The target is large ribosomal subunit protein uL23 from Syntrophus aciditrophicus.

Target sequence: MTELHQIVKRMLVTEKSTLEKDEKNKYYFEVDRRANKIEIRKAVERLLKVTVDDVHVINIKGKKKRTGRIIGKRRDWKKAVVTLAQGNTIDIYHGV

Starting antibody Fv, with heavy (HC) and light (LC) chains each numbered sequentially: VH: EVKLQQSGAELARPGTSVKLSCKASGYIFDIQSMQWIKQRPGQGLEWIGAVNPLKGKTRFSQKFKGKATLTADKSSSTAYMQLSSLSSEDSAVYFCARQGLSTSKDSHFAFDYWGQGTSVTVSA VL: DIVMTQSQKFMSTSIGDRVSITCKASQNTDGNTAWYQQKPGQSPKLLIYSASKRHTGVPDRFIGSESGTDFTLTISNMQSEDLADYFCQQSTSSSSAFGAGTKLELK

Computed backbone of the complex, before any changes:
């Protein structure tokens, strides 16, 4: 738990996540594969200075990838769906 | 720990372009805008503009429209500023800085972390 | 655009003094005012945001205040490491402007 930004890596933005942010106050993040819900909650609350109601995690399998004769696999990753407590929002469309 | 690491000093000829970089670490790059500031020797701070890394949208001070181009690369957590049609007036130190995150609990538009600055010298 | 005016370019002070640096906005800033410290050869450092809130790690002797469009950075019990340039700033989601700066010097 020494480096919170290693737990919460980036925000994920899709049509679905945008609707759920606006309607249900849910935010989607890519997180460390080894992080549990408790670590993710603490990281989001500290990094973004908000109160979290719920964290749901989803493990995403990496897609297989071909480069010439070599077949590889993209890295597995973890998605977190974070619901912020009522009255807590993040202004991510700030100014633009 | 939040860190903004800027590219090295630039020496350029009038009429050319330079591209400066600002690599961010220690925070979620996508959710806070990156700001660019000019400071000529012995002078004050001039705001150039901002880029939102999430969508790539930009804003500029009127003085720098047409002079500066701002971009961001989310995959490398790096923001870029290109200065075009360089003249001696463009010789300065250029900083990148992160704008604070506003939430329902705290409104924060100040620049809370700054890069070390990149010196650009334009000489004939 | 909002213009931020720091009318004094230089201020002389002594160690241990209470010194106040002023900044005037051309229009209402809605409290979106900041103060920065810059020493020679260094990047600016954020001291105060939202007119009166101290940034993390800023000593208690730095006090930000506002009255209408007048903004003040007060340093109580001035220390030698506080000799620097000070800039006020108005910043919003869409624009930003800095004052011209005030340099604190020893008397």

All structures and binding changes here are computed from modelled interfaces, and none is measured.

Trial 1 combines HC D30N in CDR-H1 with HC F109Y in CDR-H3, and is predicted to stabilize the complex. HC D30 only grazes target R10 and M11, whereas asparagine packs against both and hydrogen bonds to the M11 backbone, plausibly because its amide can donate a hydrogen bond where a carboxylate cannot. HC Y109 reaches target H94, which the phenylalanine does not steadily touch, while HC I31 loses contact with target I92. This trial cannot divide the credit between the substitutions. Both are kept, and the variant becomes the reference, the best design so far.

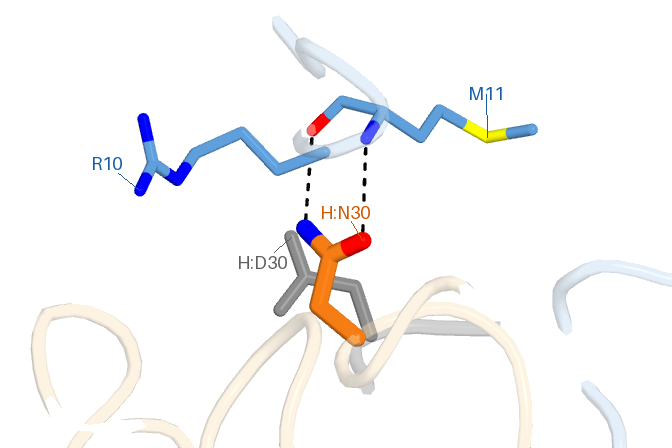
HC D30N beside target R10 and M11, with the old side chain in gray, the new one in orange and target residues in blue. Here and below, any dashes link polar atoms that lie close in one sampled model; the description keeps to bonds found in a majority of the models.

Trial 2 pairs HC Q99N in CDR-H3 with LC S93R in CDR-L3, and leaves predicted binding about the same. The shorter HC N99 gives up glutamine's hydrogen bond and packing with target H94. LC R93 trades a backbone hydrogen bond with target G95 for packing there and a salt bridge to target D91. Gain and loss may cancel, or both may matter little. The reference stays.

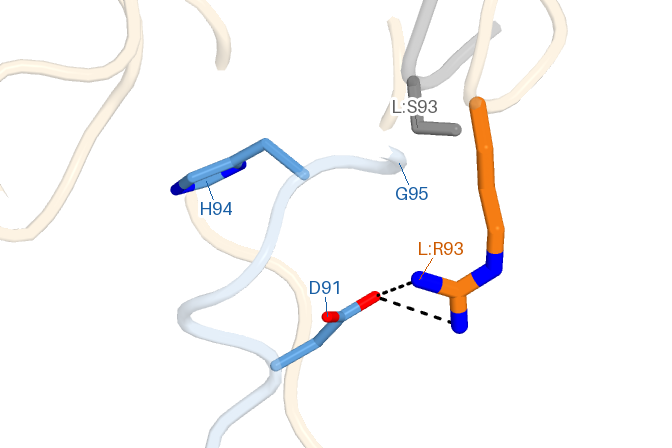
LC S93R with target D91, H94 and G95.

Trial 3, HC I31Y with HC S104L, is strongly disfavored by the calculation. In the reference, HC I31 in CDR-H1 rests on target M11 and L48, and HC S104 in CDR-H3 hydrogen bonds to the backbone of target G87 and T89. The variant cannot be placed reliably on the target. Both new side chains are larger, so crowding at either site is plausible. Neither is kept.

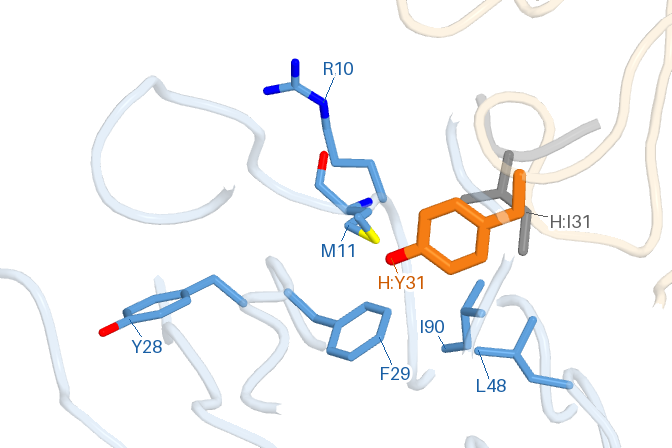
HC I31Y among target R10, M11, Y28, F29, L48 and I90.

Trial 4 makes HC S104G alone, which is predicted to boost binding. Glycine gives up serine's side-chain hydrogen bonds and its packing on target N88, but retains a backbone hydrogen bond to target T89. Elsewhere, HC I31 regains target I92 and HC L54 meets target Y93, while HC Q99 stops packing on target H94. Removing the side chain may let CDR-H3 settle more comfortably against this target loop, which would also fit the result with leucine. HC G104 joins the reference.

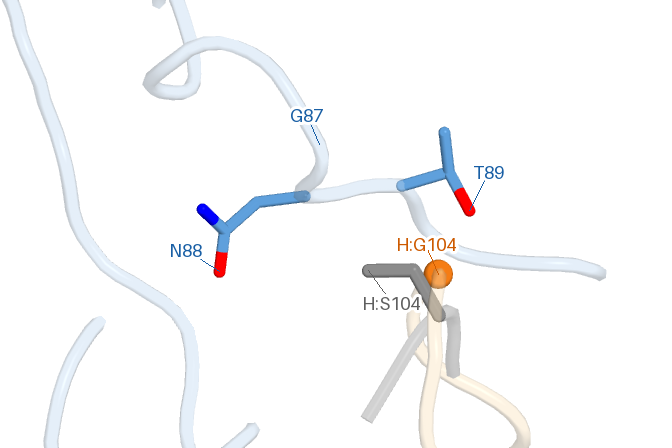
HC S104G next to target G87, N88 and T89.

In trial 5, HC Y27P and LC S93N together are predicted to destabilize the complex severely. Proline packs on target H5, which the tyrosine only brushes, and LC N93 makes backbone hydrogen bonds with target G95 and V96 in place of serine's contacts with H94 and G95. HC Q99 and G100 also engage target H94. However, HC I28 slips from target V8, R10 and L47 toward L48. Proline may reshape CDR-H1 and unseat this neighbor, though the pair leaves the cause uncertain. The reference is unchanged.

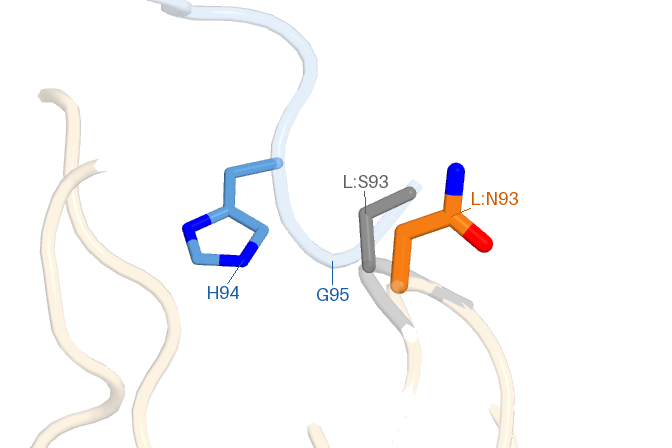
LC S93N with target H94 and G95.

Trial 6 introduces HC I28S and HC S102Y, which are expected to hurt a great deal. HC I28 normally covers target V8, R10 and L47, while HC S102 in CDR-H3 pairs backbone to backbone with target D91. No dependable binding arrangement emerges for the variant. Serine would remove much of a hydrophobic contact, and tyrosine could crowd the closely paired backbones. Either might be responsible, and both are dropped.

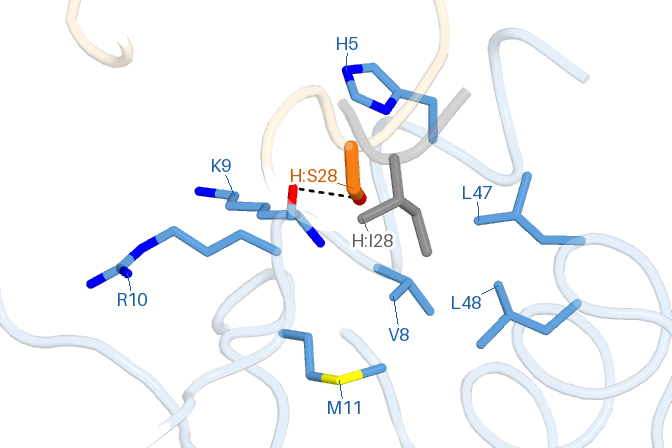
HC I28S near target H5, V8, K9, R10, M11, L47 and L48.

Trial 7, HC G26L with HC Y27A, is predicted to diminish binding. Both original CDR-H1 residues lie at the fringe of the interface, just reaching target H5. Leucine now packs on H5 and alanine skims target K9, but HC I28 loses target L47. As in trial 5, replacing HC Y27 coincides with a disturbance of HC I28, hinting that the aromatic ring supports the loop's shape. The reference holds.

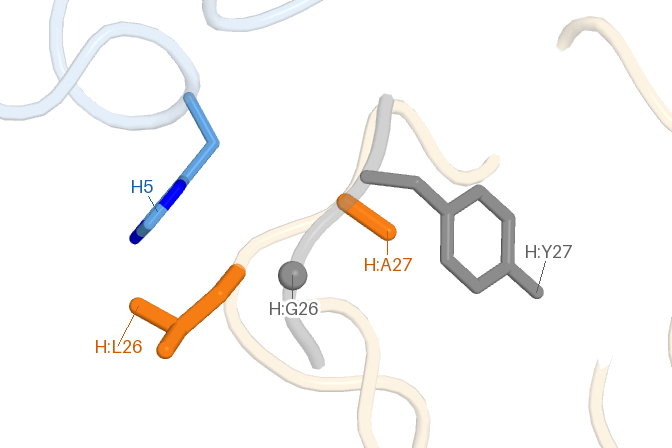
HC G26L and HC Y27A beside target H5.

Trial 8 tests HC K55N in CDR-H2, and the calculation is essentially indifferent. Lysine makes only glancing contact with target V13 and Y93, and asparagine does likewise with Y93 and V96. HC I28 gains target L48, and a hydrogen bond from HC Q99 replaces the packing of HC Y109 on target H94. The positive charge at this peripheral position appears dispensable, but the substitution is not adopted.

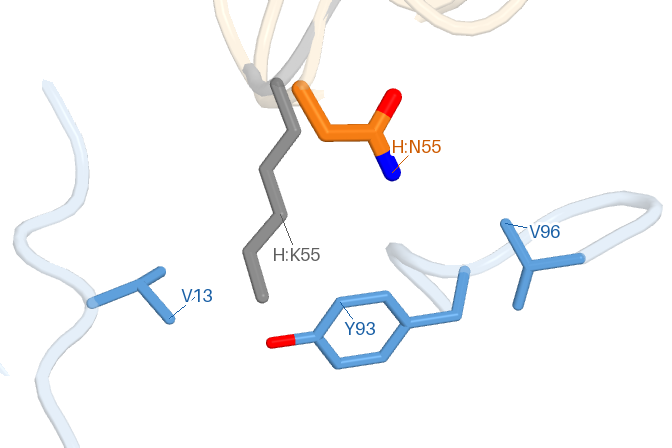
HC K55N with target V13, Y93 and V96.

In trial 9, HC T103S in CDR-H3 is disfavored by the calculation. Threonine packs on target V50; serine, lacking the methyl group, instead hydrogen bonds to the backbone of target L48. The neighboring HC G104 loses its bond to target T89, although HC Q99 gains one to target H94. The methyl probably both covers the valine and keeps the loop aligned, and the new polar contacts do not seem to compensate. Threonine stays.

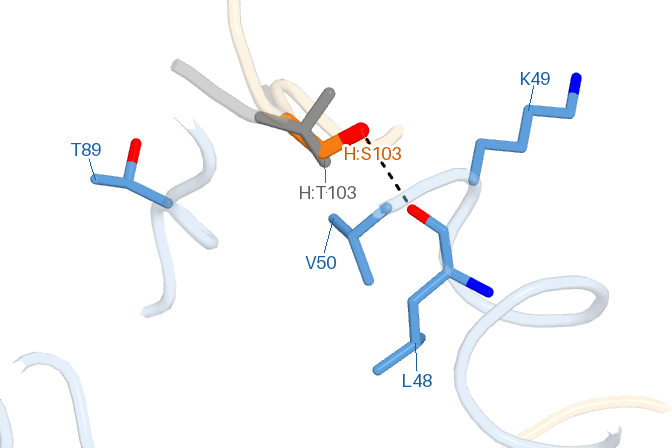
HC T103S near target L48, K49, V50 and T89.

Trial 10 joins HC N30T to LC S94N in CDR-L3, and is predicted to diminish binding sharply. The shorter, branched threonine loses asparagine's hydrogen bond to target M11 and its packing on R10. LC N94 sits more loosely against target G95 than serine does. HC I28 exchanges target L47 for F29, and HC L54 and Y109 lose target Y93 and H94, respectively. With both substituted sites loosened, neither can take the blame alone, and neither change is retained.

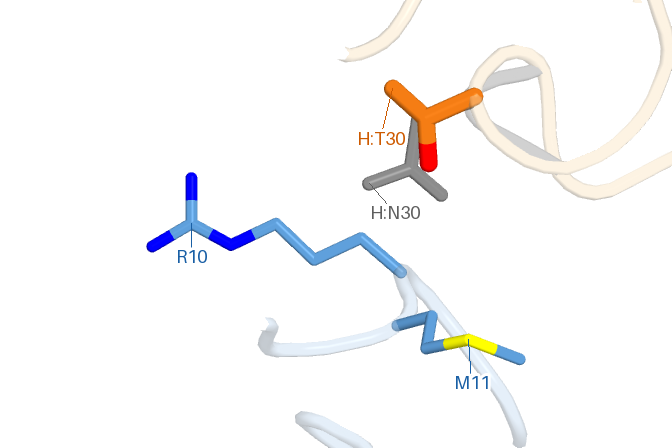
HC N30T with target R10 and M11.

Trial 11 makes only LC S93Y, with no clear effect on predicted binding. Serine's hydrogen bonds to the backbone of target H94 and G95 give way to tyrosine packing on the same residues, while HC Y109 loses H94. This site near the target's C-terminus seems to have room for a ring and no strict need for serine's bonds. The reference remains as it is.

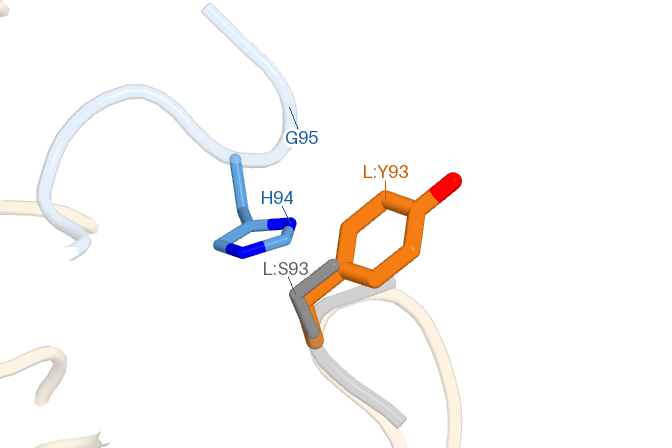
LC S93Y beside target H94 and G95.

For trial 12, HC I28N plus HC R59Y is predicted to destabilize the complex greatly. The reference has HC I28 against target V8, R10 and L47, and HC R59 in CDR-H2 against target V96. The model finds no convincing placement for the variant. This second polar replacement of HC I28 fits a need for a hydrophobic side chain there, although it too comes with another substitution that could contribute. Both are discarded.

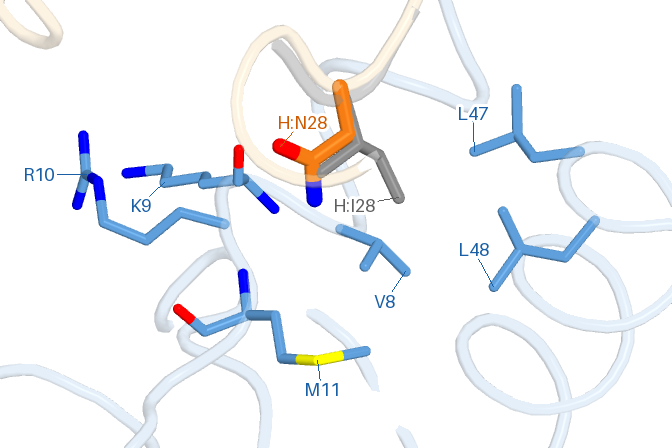
HC I28N, laid onto the reference pose, with target V8, K9, R10, M11, L47 and L48.

Trial 13 brings in HC K57E in CDR-H2 and LC S93D, and predicted stability hardly moves. HC position 57 switches its packing from target V96 to H94, and LC D93 packs on target Y93 instead of bonding to H94 and G95. HC I28 and S102 add packing on target L48 and D91, respectively, while HC L54 and Y109 lose target Y93 and H94. The target's tail seems able to rearrange around the added negative charge. The reference is kept.

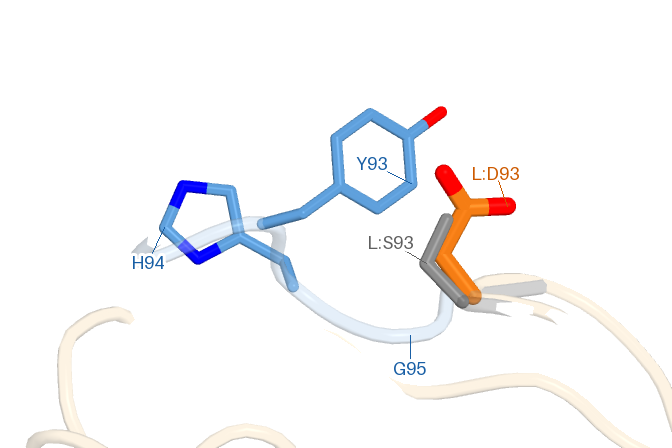
LC S93D with target Y93, H94 and G95.

Trial 14, HC N30R with HC L101R, is expected to hurt badly. HC N30 ordinarily bonds to target M11 and packs on R10, and HC L101 in CDR-H3 lies against target L48 and I90. The variant's position on the target is too uncertain to read contacts from. One arginine would sit beside the like-charged R10 and the other would bring charge onto a hydrophobic patch, so either could be costly. Neither goes forward.

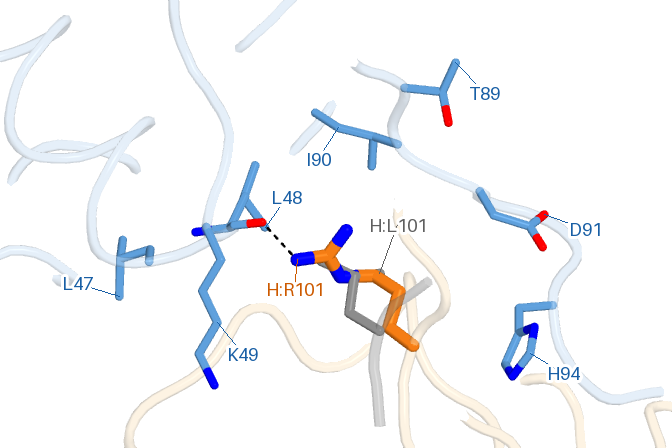
HC L101R among target L47, L48, K49, T89, I90, D91 and H94.

Trial 15 combines HC I31F with LC S93Q and is heavily disfavored by the calculation. HC I31 fits among target M11, L48 and I92, and LC S93 contacts target H94 and G95, but the variant yields no trustworthy model of the complex. Since LC position 93 accepts several other side chains, suspicion falls on the phenylalanine. As with tyrosine in trial 3, a ring may be too bulky for this hydrophobic site. The reference stands.

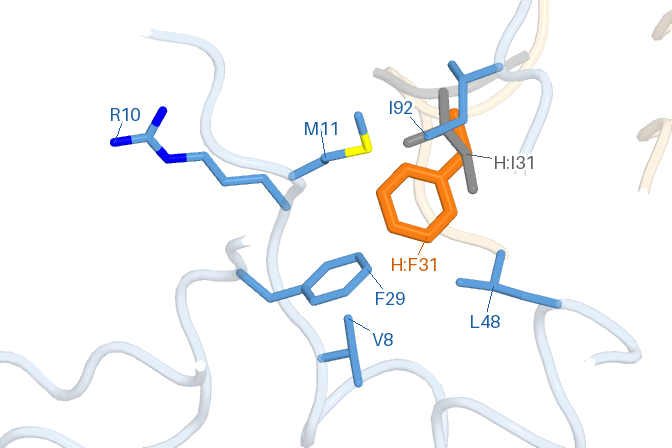
HC I31F among target V8, R10, M11, F29, L48 and I92.

In trial 16, HC G26Y is predicted to be roughly neutral. Tyrosine packs on target H5, which glycine scarcely reaches, while HC I28 gains target L48 and HC L54 loses target Y93. Covering H5 apparently adds little. The tolerance for bulk here also suggests that HC Y27A is the more harmful half of trial 7. Glycine is retained.

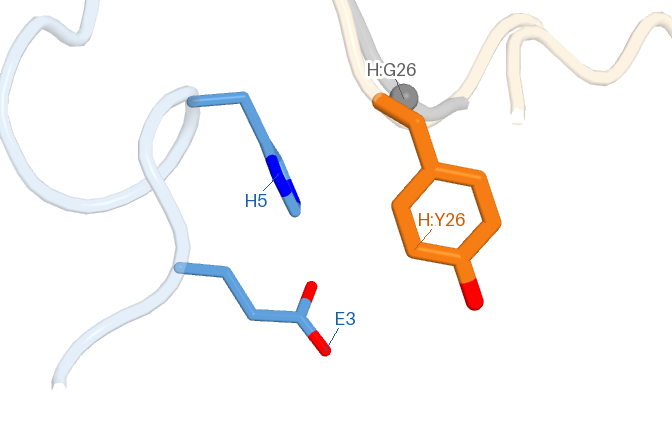
HC G26Y near target E3 and H5.

Trial 17 pairs HC N52L in CDR-H2 with LC S93H, and is expected to help. Leucine loses asparagine's hydrogen bond to the backbone of target I92 but keeps the packing on V96, a nonpolar partner it may suit better. LC H93 packs on target Y93 in place of serine's contacts with H94 and G95. HC L54 lets go of target Y93, and HC I28 adds target L48. The contacts do not reveal which substitution drives the gain, and both enter the reference.

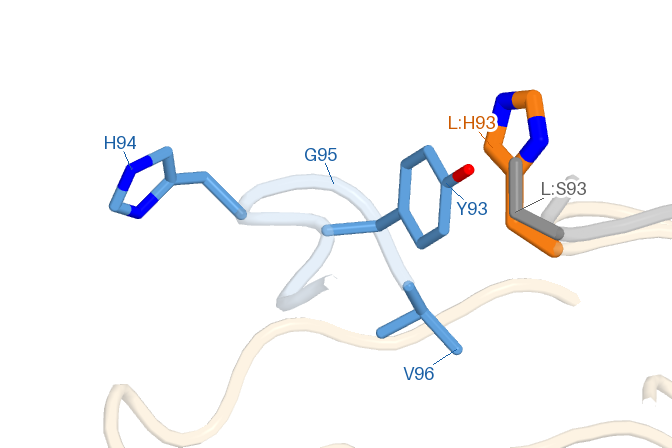
LC S93H with target Y93, H94, G95 and V96.

Trial 18 restores the starting aspartate with HC N30D, which is predicted to destabilize the complex. The hydrogen bond to the target M11 backbone and the packing on R10 both disappear, leaving only faint contact. This isolates one substitution from trial 1 and supports the value of the amide's hydrogen-bond donor, even beside an arginine that might be expected to attract aspartate. HC N30 stays.

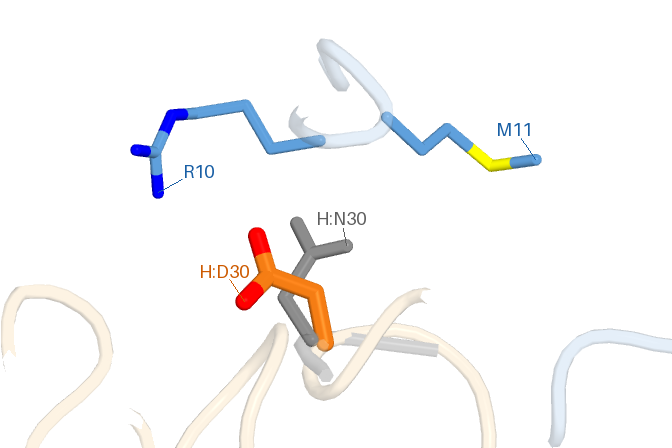
HC N30D beside target R10 and M11.

The best design overall is the reference from trial 17, carrying HC D30N, N52L, S104G and F109Y with LC S93H. It is predicted to bind far better than the starting design, with moderate confidence in its modelled interface.

Final sequence: VH: EVKLQQSGAELARPGTSVKLSCKASGYIFNIQSMQWIKQRPGQGLEWIGAVLPLKGKTRFSQKFKGKATLTADKSSSTAYMQLSSLSSEDSAVYFCARQGLSTGKDSHYAFDYWGQGTSVTVSA VL: DIVMTQSQKFMSTSIGDRVSITCKASQNTDGNTAWYQQKPGQSPKLLIYSASKRHTGVPDRFIGSESGTDFTLTISNMQSEDLADYFCQQSTHSSSAFGAGTKLELK

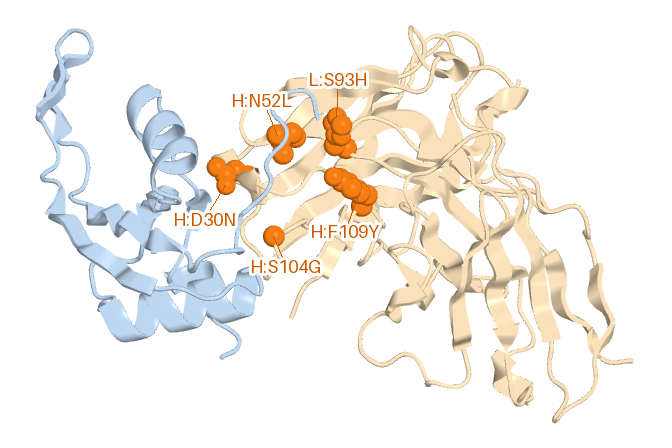
The whole final complex, with the target in pale blue, the binder in pale orange and side chains that differ from the start as orange spheres.

The predictions favor an interface carried mainly by the heavy chain, with aliphatic side chains on the target's hydrophobic surface: HC I28 on target V8, R10, L47 and L48, HC I31 on M11, L48 and I92, and HC L101 on L48 and I90. Polar residues at HC 28, aromatic rings at HC 31, arginine at HC 101 and replacements of HC Y27 are best avoided, though all were tested only in pairs.

Single substitutions give firmer support to asparagine at HC 30 for bonding to the target M11 backbone, threonine at HC 103 for packing on target V50, and glycine at HC 104 against target T89. Small residues appear to suit the stretch where HC 102 and 104 meet the target backbone. Around the target's tail, Y93 to V96, the calculation favors HC L52 together with LC H93, but tolerates varied chemistry. Extra contacts there or at target H5 bring no predicted gain by themselves, and are not worth disturbing CDR-H1 or CDR-H3 to obtain.